# Antibody Fv variants against V-type ATP synthase subunit F

The binder, an antibody Fv, covered a patch of helices and adjoining loops on V-type ATP synthase subunit F from a Methanomicrobiales archaeon. All structures and binding effects were model predictions, and experiments might show otherwise.

Target sequence: MKMAVLGDEDLVWGMMLAGIRKARITKGPDDTREALNEWLRSPEIGVILLAGYAADQVRPFLSTVRKSRRLYPLIIEIRDESRRESNQSDPVGSERMGGTHGEGSHG

Starting Fv: VH: QVQLQQWGAGLLKPSETLSLTCGVYGESISDYYWSWVRQPPGKRLEWIGEILGEEVKMYHPSLKSRVTISLDMSKNQFSLNLTSVTAADTAVYFCARGPDGDPFYFGPWGQGTLVTVSS VL: DIQMTQSPSFVSASVGDRVTITCRASQGISNYLAWYQQKPGKAPKLVIYAASTLQSGVPSRFSGSGSGTEFTLTISSLQPEDFATYYCQHASAYTSFGQGTKLEIK

Predicted complex (target, then binder):
Amino acid sequence: MKMAVLGDEDLVWGMMLAGIRKARITKGPDDTREALNEWLRSPEIGVILLAGYAADQVRPFLSTVRKSRRLYPLIIEIRDESRRESNQSDPVGSERMGGTHGEGSHG
Amino acid sequence: QVQLQQWGAGLLKPSETLSLTCGVYGESISDYYWSWVRQPPGKRLEWIGEILGEEVKMYHPSLKSRVTISLDMSKNQFSLNLTSVTAADTAVYFCARGPDGDPFYFGPWGQGTLVTVSS
Amino acid sequence: DIQMTQSPSFVSASVGDRVTITCRASQGISNYLAWYQQKPGKAPKLVIYAASTLQSGVPSRFSGSGSGTEFTLTISSLQPEDFATYYCQHASAYTSFGQGTKLEIK
Repeated sequence: MKMAVLGDEDLVWGMMLAGIRKARITKGPDDTREALNEWLRSPEIGVILLAGYAADQVRPFLSTVRKSRRLYPLIIEIRDESRRESNQSDPVGSERMGGTHGEGSHG
Repeated sequence: QVQLQQWGAGLLKPSETLSLTCGVYGESISDYYWSWVRQPPGKRLEWIGEILGEEVKMYHPSLKSRVTISLDMSKNQFSLNLTSVTAADTAVYFCARGPDGDPFYFGPWGQGTLVTVSS
Repeated sequence: DIQMTQSPSFVSASVGDRVTITCRASQGISNYLAWYQQKPGKAPKLVIYAASTLQSGVPSRFSGSGSGTEFTLTISSLQPEDFATYYCQHASAYTSFGQGTKLEIK
């Protein structure tokens, strides 16, 4: 079973240096849900490390997944209290400021 | 023991919206993934998308812009809407439980609904 | 997407024959493969999952093998009810089915 990581640049780079090969920098809540959906269907992945701020943005999604009958992958939230106080890892920090486009890309 | 029964209109004109409903009998809809799968005449099965609860949805990329799958917990039902249909959408449409298990598979299935998009 | 390719497309066989159907994945999928039986006008029925695990209620004449990219479904002694179309399926990320193998009576 492999591990995957989803979050901001610092978490992703740190985990890649630690040897995790499945890594994605999330661009917002829609991107986080898309990555989780893909990895939930990847039987080789046993653990997903998820940045705490990203988890907070998709709480209803996570609650739904955790109530399902699937045991794996385990989604482990990585908390960084200093991140909330000192800096937002997203460039804008709010999808509402971006209007209707969210991540802005098609496909 | 668990049974799926589906219904909806089977004859459509181009540009209309396909709408199908699947009723689940013998267990609660809330704890499983539920899918729509279609089979064009003489062709392979094609997964359309899936839903888990109200918050988790995934659609095939080729259909994502036209597909909505919805769930009604009070009726123990889930539904498929496919907008702007063309002749290429002519198929037998199935609802199914899944993909679930280890590894992922489907079953039980609905009885199927032939949807024909006329000219 | 992982493409699933089945061979042969058609098998003509008699009751009592041994039949082997193959499925190839475009990249390695470990044992994450299921086999379905489908009769005309009916929904598919799960036969084998995890490449080789027989679904409950399926006769023991059915068996599956393989891992990685090459998989087989074998029916050791065909019965009249076994004439159907058979599909392999992989469900990593997006679900993908093979094109089918129609098993016909000779």

H: and L: mark the binder's heavy and light chains, each numbered sequentially, and unprefixed residues belong to the target. Each mutant was built on and compared with the template, the best design up to that point. Replacements were carried forward only where stated.

## 1. H:L52Q

Set against the template, H:L52Q was predicted to bind less well. In CDR-H2, the leucine had packed against Thr64 and Ser68. Glutamine kept those contacts and hydrogen-bonded to the Thr64 backbone, while H:Glu50 gained a salt bridge to Arg70. Burying a polar amide may have cost more than these bonds returned.

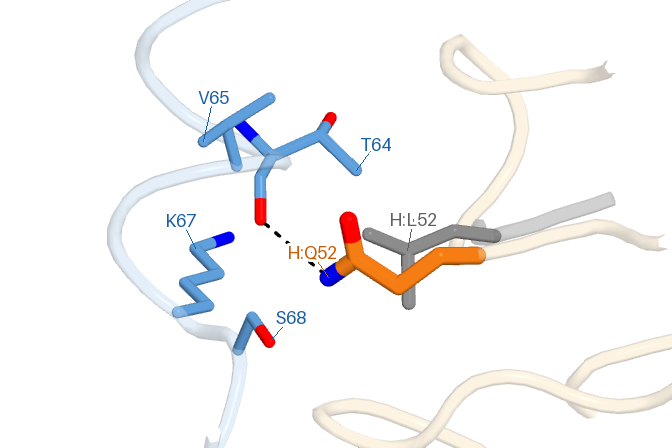
H:L52Q near Thr64, Val65, Lys67 and Ser68, with the old side chain gray, the new one orange and target residues blue. Dashes in these pictures mark polar contacts in a single prediction; a bond that most other predictions lack is treated as absent in the text.

## 2. H:G53T

H:G53T yielded a much looser predicted binder. The CDR-H2 glycine had only grazed Thr64, whereas threonine packed against it. That added contact did not explain the loss, but a branched side chain may have strained a loop shape that glycine allowed.

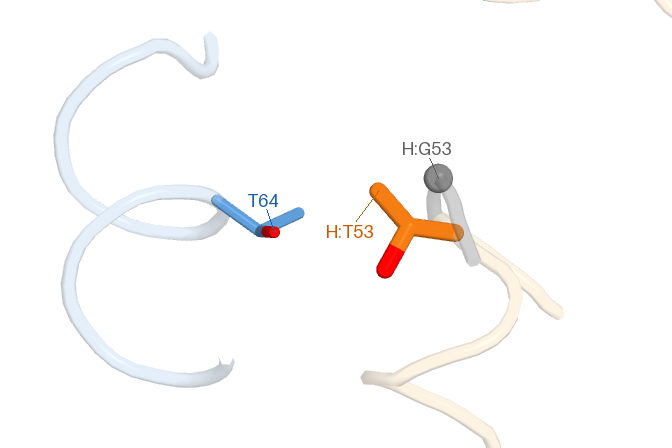
H:G53T beside Thr64.

## 3. H:Y33K, H:F104I, L:S92T

Together, H:Y33K, H:F104I and L:S92T were predicted to reduce affinity sharply. In CDR-H1, H:Tyr33 had rested against Arg70, and lysine instead put positive charge near Arg41 and Arg70. In CDR-H3, H:Phe104 had packed against Arg41, Pro43 and Arg70, while isoleucine found no lasting contact. L:Thr92 gained a backbone hydrogen bond to Arg41, but H:Pro99 lost its own to Arg70. Repulsion and lost aromatic packing were both plausible causes.

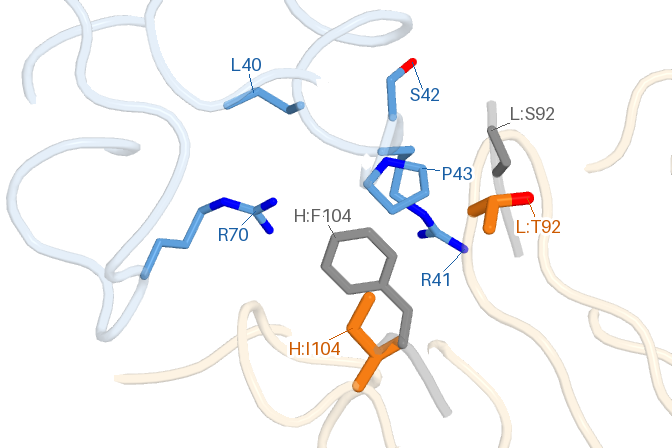
H:F104I and L:S92T with Arg41, Pro43 and Arg70.

## 4. H:V56I, H:M58K, L:A93G

With H:V56I, H:M58K and L:A93G, the modelled grip was far looser than the template's. H:Ile56 extended valine's packing on Phe61 and Thr64 to Val65, and L:Gly93 added backbone hydrogen bonding to Arg41. However, H:Met58 in CDR-H2 had lain against Asn37 and Arg41, and lysine traded that packing for a like charge beside the arginine. H:Pro99 and H:Asp100 also lost their bonds to Arg70. The lysine was the likeliest cause, though it was not tested alone.

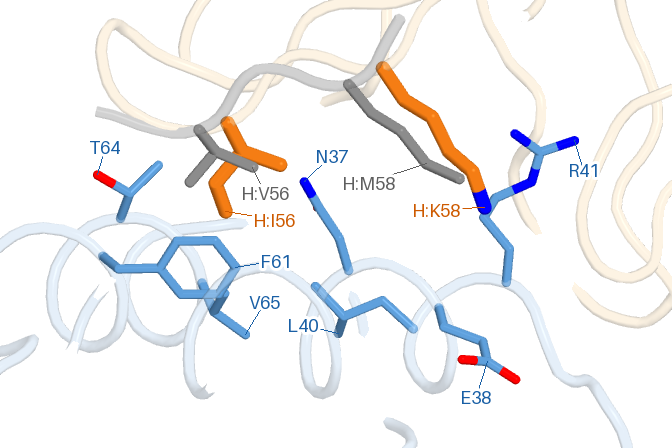
H:V56I and H:M58K with Asn37, Arg41, Phe61, Thr64 and Val65.

## 5. H:Y32A, H:E50W

With H:Y32A and H:E50W, predicted association deteriorated severely. H:Tyr32 had packed against and hydrogen-bonded to Arg69, and H:Glu50 had formed a salt bridge with Arg41. The mutant could not be placed reliably on the target, so its contacts were unknown. Removing a partner from each arginine, or adding tryptophan's bulk, could have been responsible.

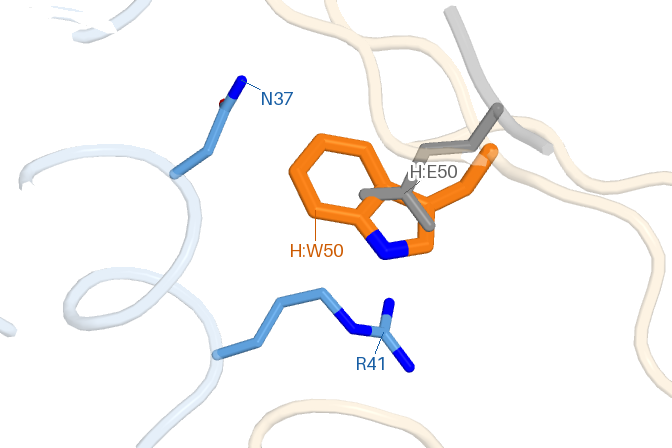
H:E50W near Asn37 and Arg41.

## 6. H:D102N, L:A91Q

The mutant carrying H:D102N and L:A91Q was predicted to bind better than the template. In CDR-H3, the aspartate had held no stable contact, while asparagine brushed Met1 and Tyr72. In CDR-L3, the alanine had just reached Arg41, and the longer glutamine also skimmed Pro43 and Arg70. L:Tyr32 gained packing on Glu44. These light contacts hinted at a closer fit without singling out either replacement. Both entered the template.

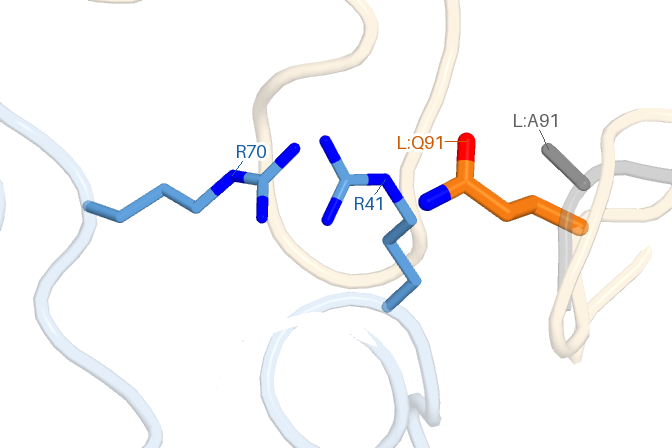
L:A91Q with Arg41 and Arg70.

## 7. L:A93P

L:A93P gave a tighter predicted binder. In the template, this CDR-L3 alanine had made only glancing contact with Arg41. Proline packed against both Glu38 and Arg41, and H:Met58 gained packing on Asn37. The ring probably filled space against the target helix while stiffening its own loop. The replacement was carried forward.

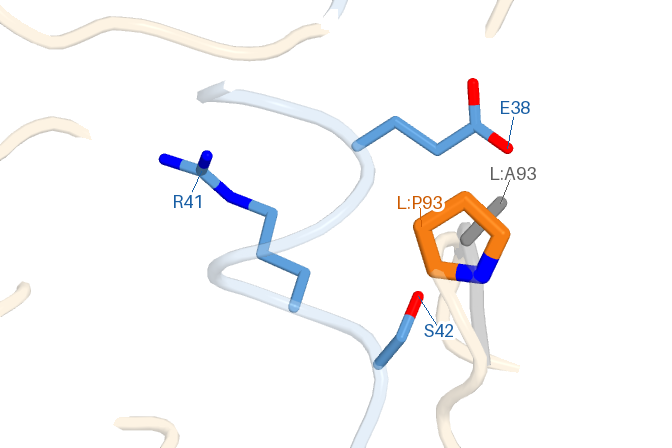
L:A93P with Glu38, Arg41 and Ser42.

## 8. H:Y32W, H:M58Y

The pair H:Y32W and H:M58Y was computed to be roughly affinity-neutral. Tryptophan lay against Arg69 as tyrosine had, and H:Tyr58 took over methionine's packing on Asn37 and Arg41. H:Asp31 lost its salt bridge to Arg69. Both positions appeared to accept larger rings without net benefit.

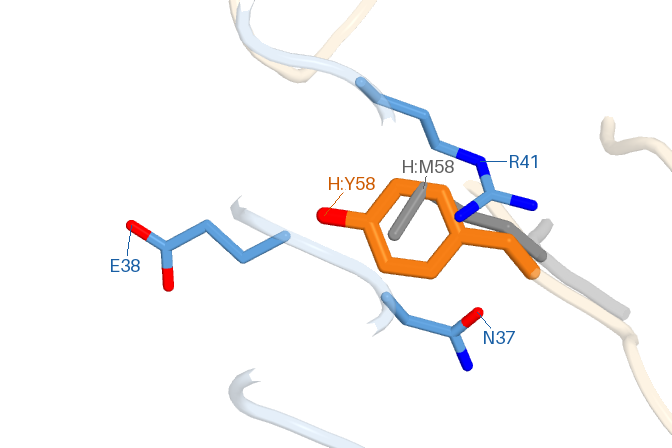
H:M58Y from the double mutant, with Asn37, Glu38 and Arg41.

## 9. H:M58Y

With H:M58Y alone, the binder was expected to grip about as tightly as the template. Tyrosine again covered Asn37 and Arg41, suggesting that an uncharged ring could do methionine's job. The result also implied that H:Y32W had made little difference in the preceding pair.

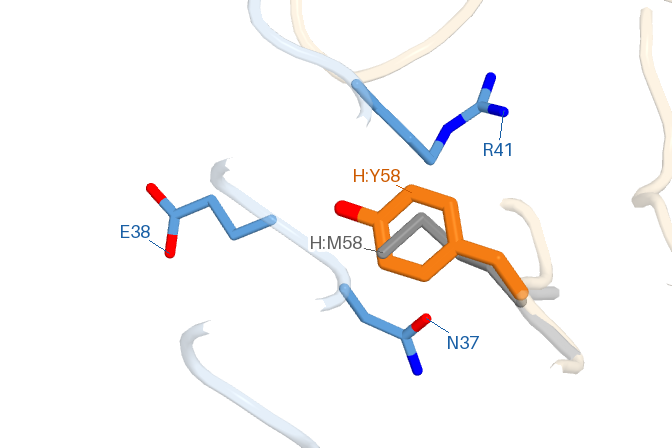
H:M58Y with Asn37, Glu38 and Arg41.

## 10. H:K57T, H:P103M, L:P93W

After H:K57T, H:P103M and L:P93W, modelled association fell steeply. H:Thr57 kept the backbone hydrogen bond to Asn37, and H:Met103, like the proline, had no persistent contact. L:Trp93 retained Glu38 but lost Arg41, as did H:Phe104. H:Pro99 lost its bond to Arg70, and H:Glu55 left Thr64. New hydrogen bonds from H:Tyr32 to Arg69 and H:Asn102 to the Leu71 backbone did not compensate. Tryptophan's bulk or the removal of the prolines may have disturbed the fit around Arg41.

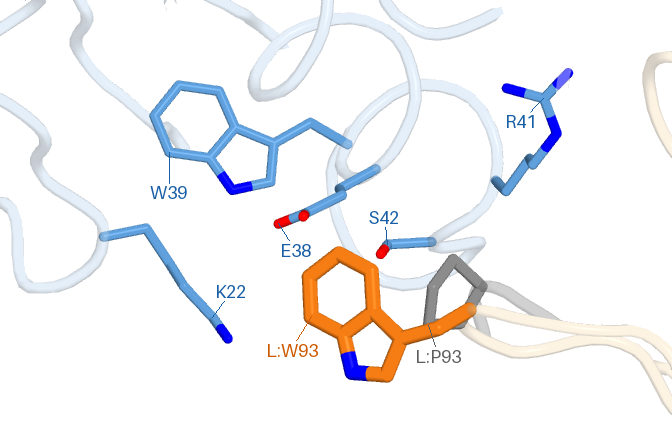
L:P93W with Glu38, Trp39, Arg41 and Ser42.

## 11. H:K57R, H:F104K, L:P93V

Compared with the template, the combination of H:K57R, H:F104K and L:P93V was predicted to bind far worse. H:Arg57 preserved the backbone bond to Asn37. L:Val93 stayed on Glu38 and exchanged packing on Arg41 for a backbone hydrogen bond. H:Lys104 gave up phenylalanine's packing and brought positive charge near Arg70, probably the most damaging change. H:Pro99 also lost its bond to Arg70, and L:Tyr32 left Glu44.

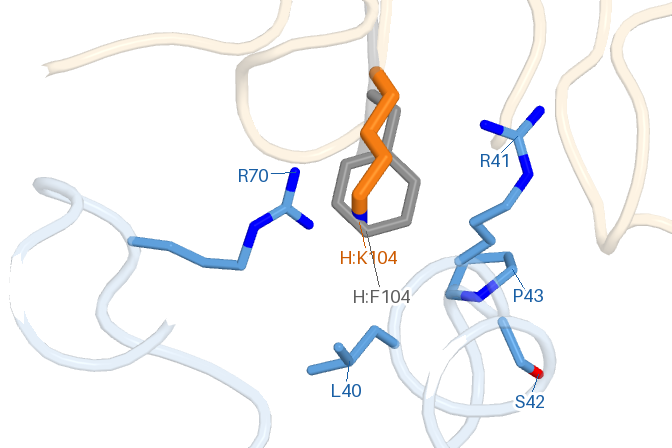
H:F104K with Arg41, Pro43 and Arg70.

## 12. H:S28P

H:S28P yielded a binder predicted to be about equivalent to the template. Neither serine nor proline had a sustained target contact at this CDR-H1 position, and the loop apparently tolerated the restricted backbone.

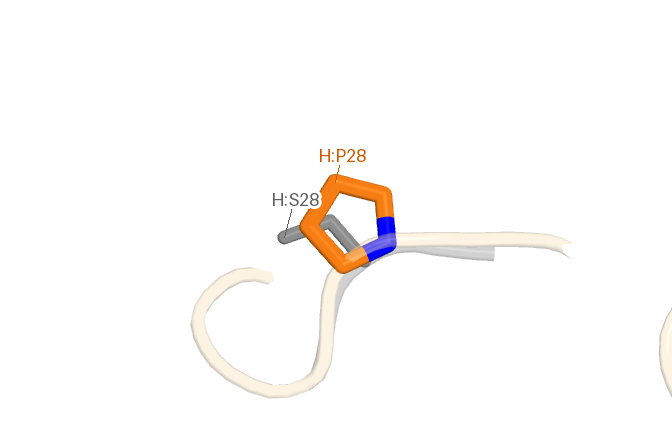
H:S28P, with no target residue near enough to be drawn.

## 13. H:Y32F, H:F104I, L:Y32I

H:Y32F, H:F104I and L:Y32I were jointly predicted to reduce affinity. H:Phe32 still packed on Arg69, but H:Ile104 kept only a faint touch on Pro43, losing Arg41 and Arg70. In CDR-L1, L:Ile32 held Pro43 but not Glu44. The H:Asp31 salt bridge to Arg69 and H:Glu55 packing on Thr64 also disappeared. Isoleucine seemed to cover this loop less well than aromatic rings had.

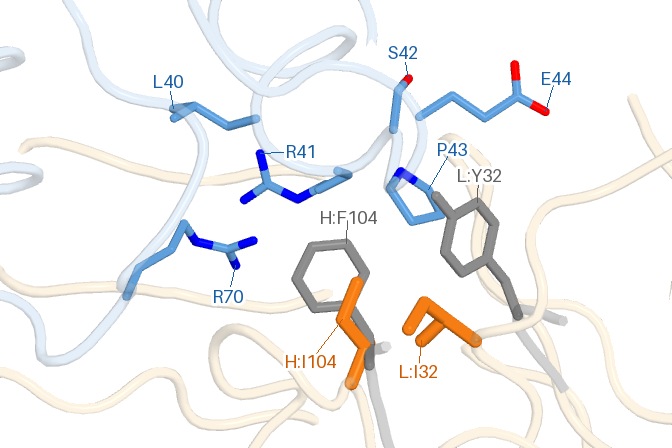
H:F104I and L:Y32I with Arg41, Pro43, Glu44 and Arg70.

## 14. H:L52S, L:Y32L

Once H:L52S and L:Y32L were made, the expected grip was much looser than the template's. H:Leu52 had covered Thr64 and Ser68, and L:Tyr32 had covered Pro43 and Glu44. No dependable binding geometry emerged for the mutant. Shrinking both side chains may have removed support from separate parts of the interface.

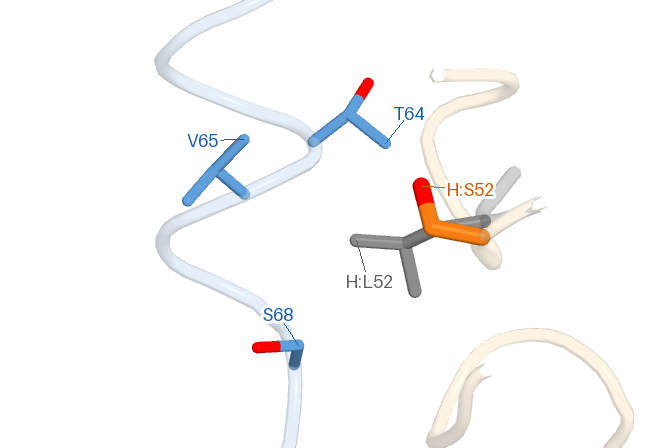
H:L52S near Thr64, Val65 and Ser68, with the mutant overlaid on the template's pose.

## 15. H:Y32F, H:L52D, H:E55Y

With H:Y32F, H:L52D and H:E55Y, computed association worsened greatly. The original residues had packed against Arg69 (H:Tyr32), Thr64 and Ser68 (H:Leu52), and Pro60, Phe61 and Thr64 (H:Glu55). The mutant's placement was too uncertain to assign contacts. An unfavorable charge in leucine's place would fit the other losses at H:52, although the replacements could not be separated.

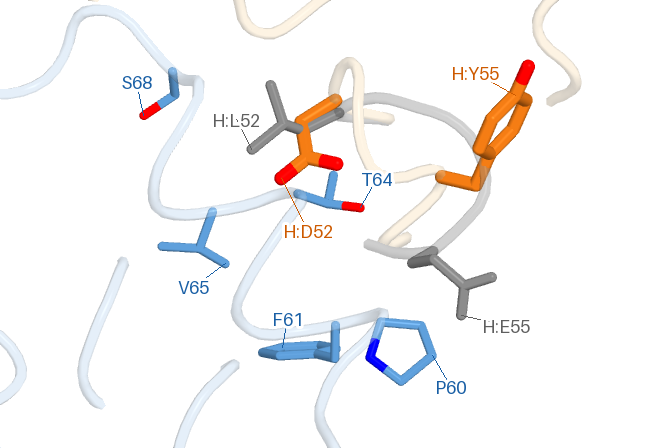
H:L52D and H:E55Y near Pro60, Phe61, Thr64 and Ser68, with the mutant overlaid on the template's pose.

## 16. H:Y32W, H:G98P, H:P99L

Set against the template, the mutant with H:Y32W, H:G98P and H:P99L showed superior predicted binding. Tryptophan extended tyrosine's packing from Arg69 to Arg70. Neither H:Pro98 nor H:Leu99 touched the target consistently, and the backbone bond from H:99 to Arg70 vanished. H:Tyr33 gained a hydrogen bond to Arg70 and H:Asp100 a salt bridge to Arg69, though H:Arg97 also came near Arg69. Packing was lost between H:Phe104 and Arg70, L:Pro93 and Arg41, and H:Glu55 and Thr64.

Because H:Y32W had seemed neutral earlier, the shifted proline may have reshaped CDR-H3 and let the arginines settle differently. All three replacements entered the template.

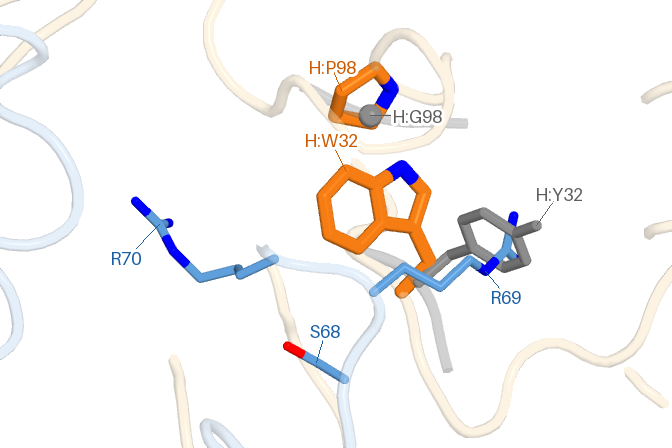
H:Y32W and H:G98P with Ser68, Arg69 and Arg70.

## 17. H:S28I, H:M58Q, H:P103I

H:S28I, H:M58Q and H:P103I produced a far looser predicted binder. H:Ile28 lost serine's slight contact with Arg69. H:Gln58 kept Asn37 but gave up methionine's packing on Glu38 and Arg41. H:Ile103 packed on Arg70, which proline had only brushed, and H:Glu55 gained Phe61. However, H:Trp32 left Arg70, and both H:Glu27 and H:Asp31 lost salt bridges to Arg69. Weakened contacts with these arginines probably outweighed the gains.

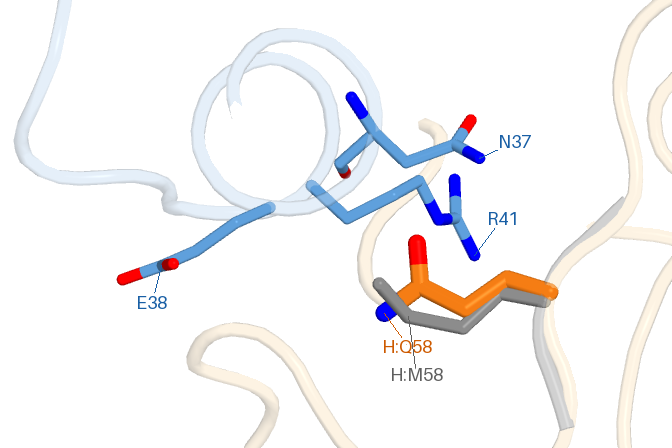
H:M58Q with Asn37, Glu38 and Arg41.

## Final design

Mutant 16 was the best design overall, with a confidently modelled interface and far better predicted binding than the starting Fv. It carried H:Y32W, H:G98P, H:P99L, H:D102N, L:A91Q and L:A93P.

Final Fv: VH: QVQLQQWGAGLLKPSETLSLTCGVYGESISDWYWSWVRQPPGKRLEWIGEILGEEVKMYHPSLKSRVTISLDMSKNQFSLNLTSVTAADTAVYFCARPLDGNPFYFGPWGQGTLVTVSS VL: DIQMTQSPSFVSASVGDRVTITCRASQGISNYLAWYQQKPGKAPKLVIYAASTLQSGVPSRFSGSGSGTEFTLTISSLQPEDFATYYCQHQSPYTSFGQGTKLEIK

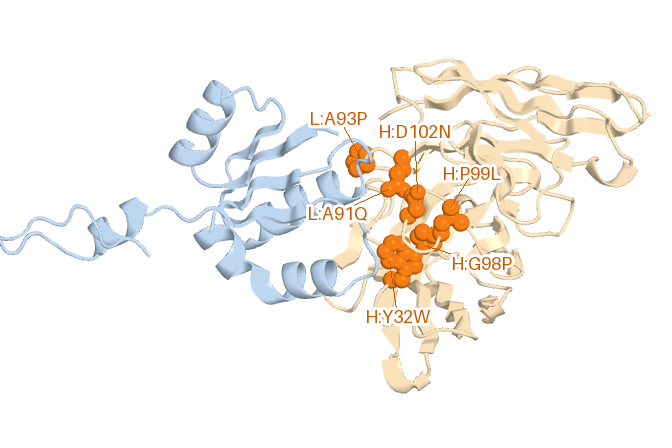
The final complex, with the target pale blue, the binder pale orange and side chains differing from the start as orange spheres.

## What the target favored

The predictions favored surrounding the target's arginines with acids, aromatic rings and hydrogen-bonding groups. In the final design, Arg41 paired with H:Glu50, hydrogen-bonded to L:Gln91, L:Thr95 and the L:Pro93 backbone, and packed against H:Trp47, H:Met58 and H:Phe104. Arg69 formed salt bridges with H:Glu27, H:Asp31 and H:Asp100. H:Trp32 lay against Arg69 and Arg70, with H:Tyr33 also holding Arg70.

Around these, the models favored aromatics at H:104 and L:32 over Pro43, proline at L:93 against Glu38, and methionine or tyrosine at H:58. Along the helix bearing Phe61 and Thr64, they favored leucine at H:52 and glycine at H:53, with H:Val56 supplying further packing.

The changes to avoid, judged mostly from combined replacements, were lysine at H:33, H:58 or H:104, polar residues at H:52, and loss of the aromatic rings or the H:Glu50 charge. An extra hydrogen bond or packing contact did not by itself ensure better predicted binding.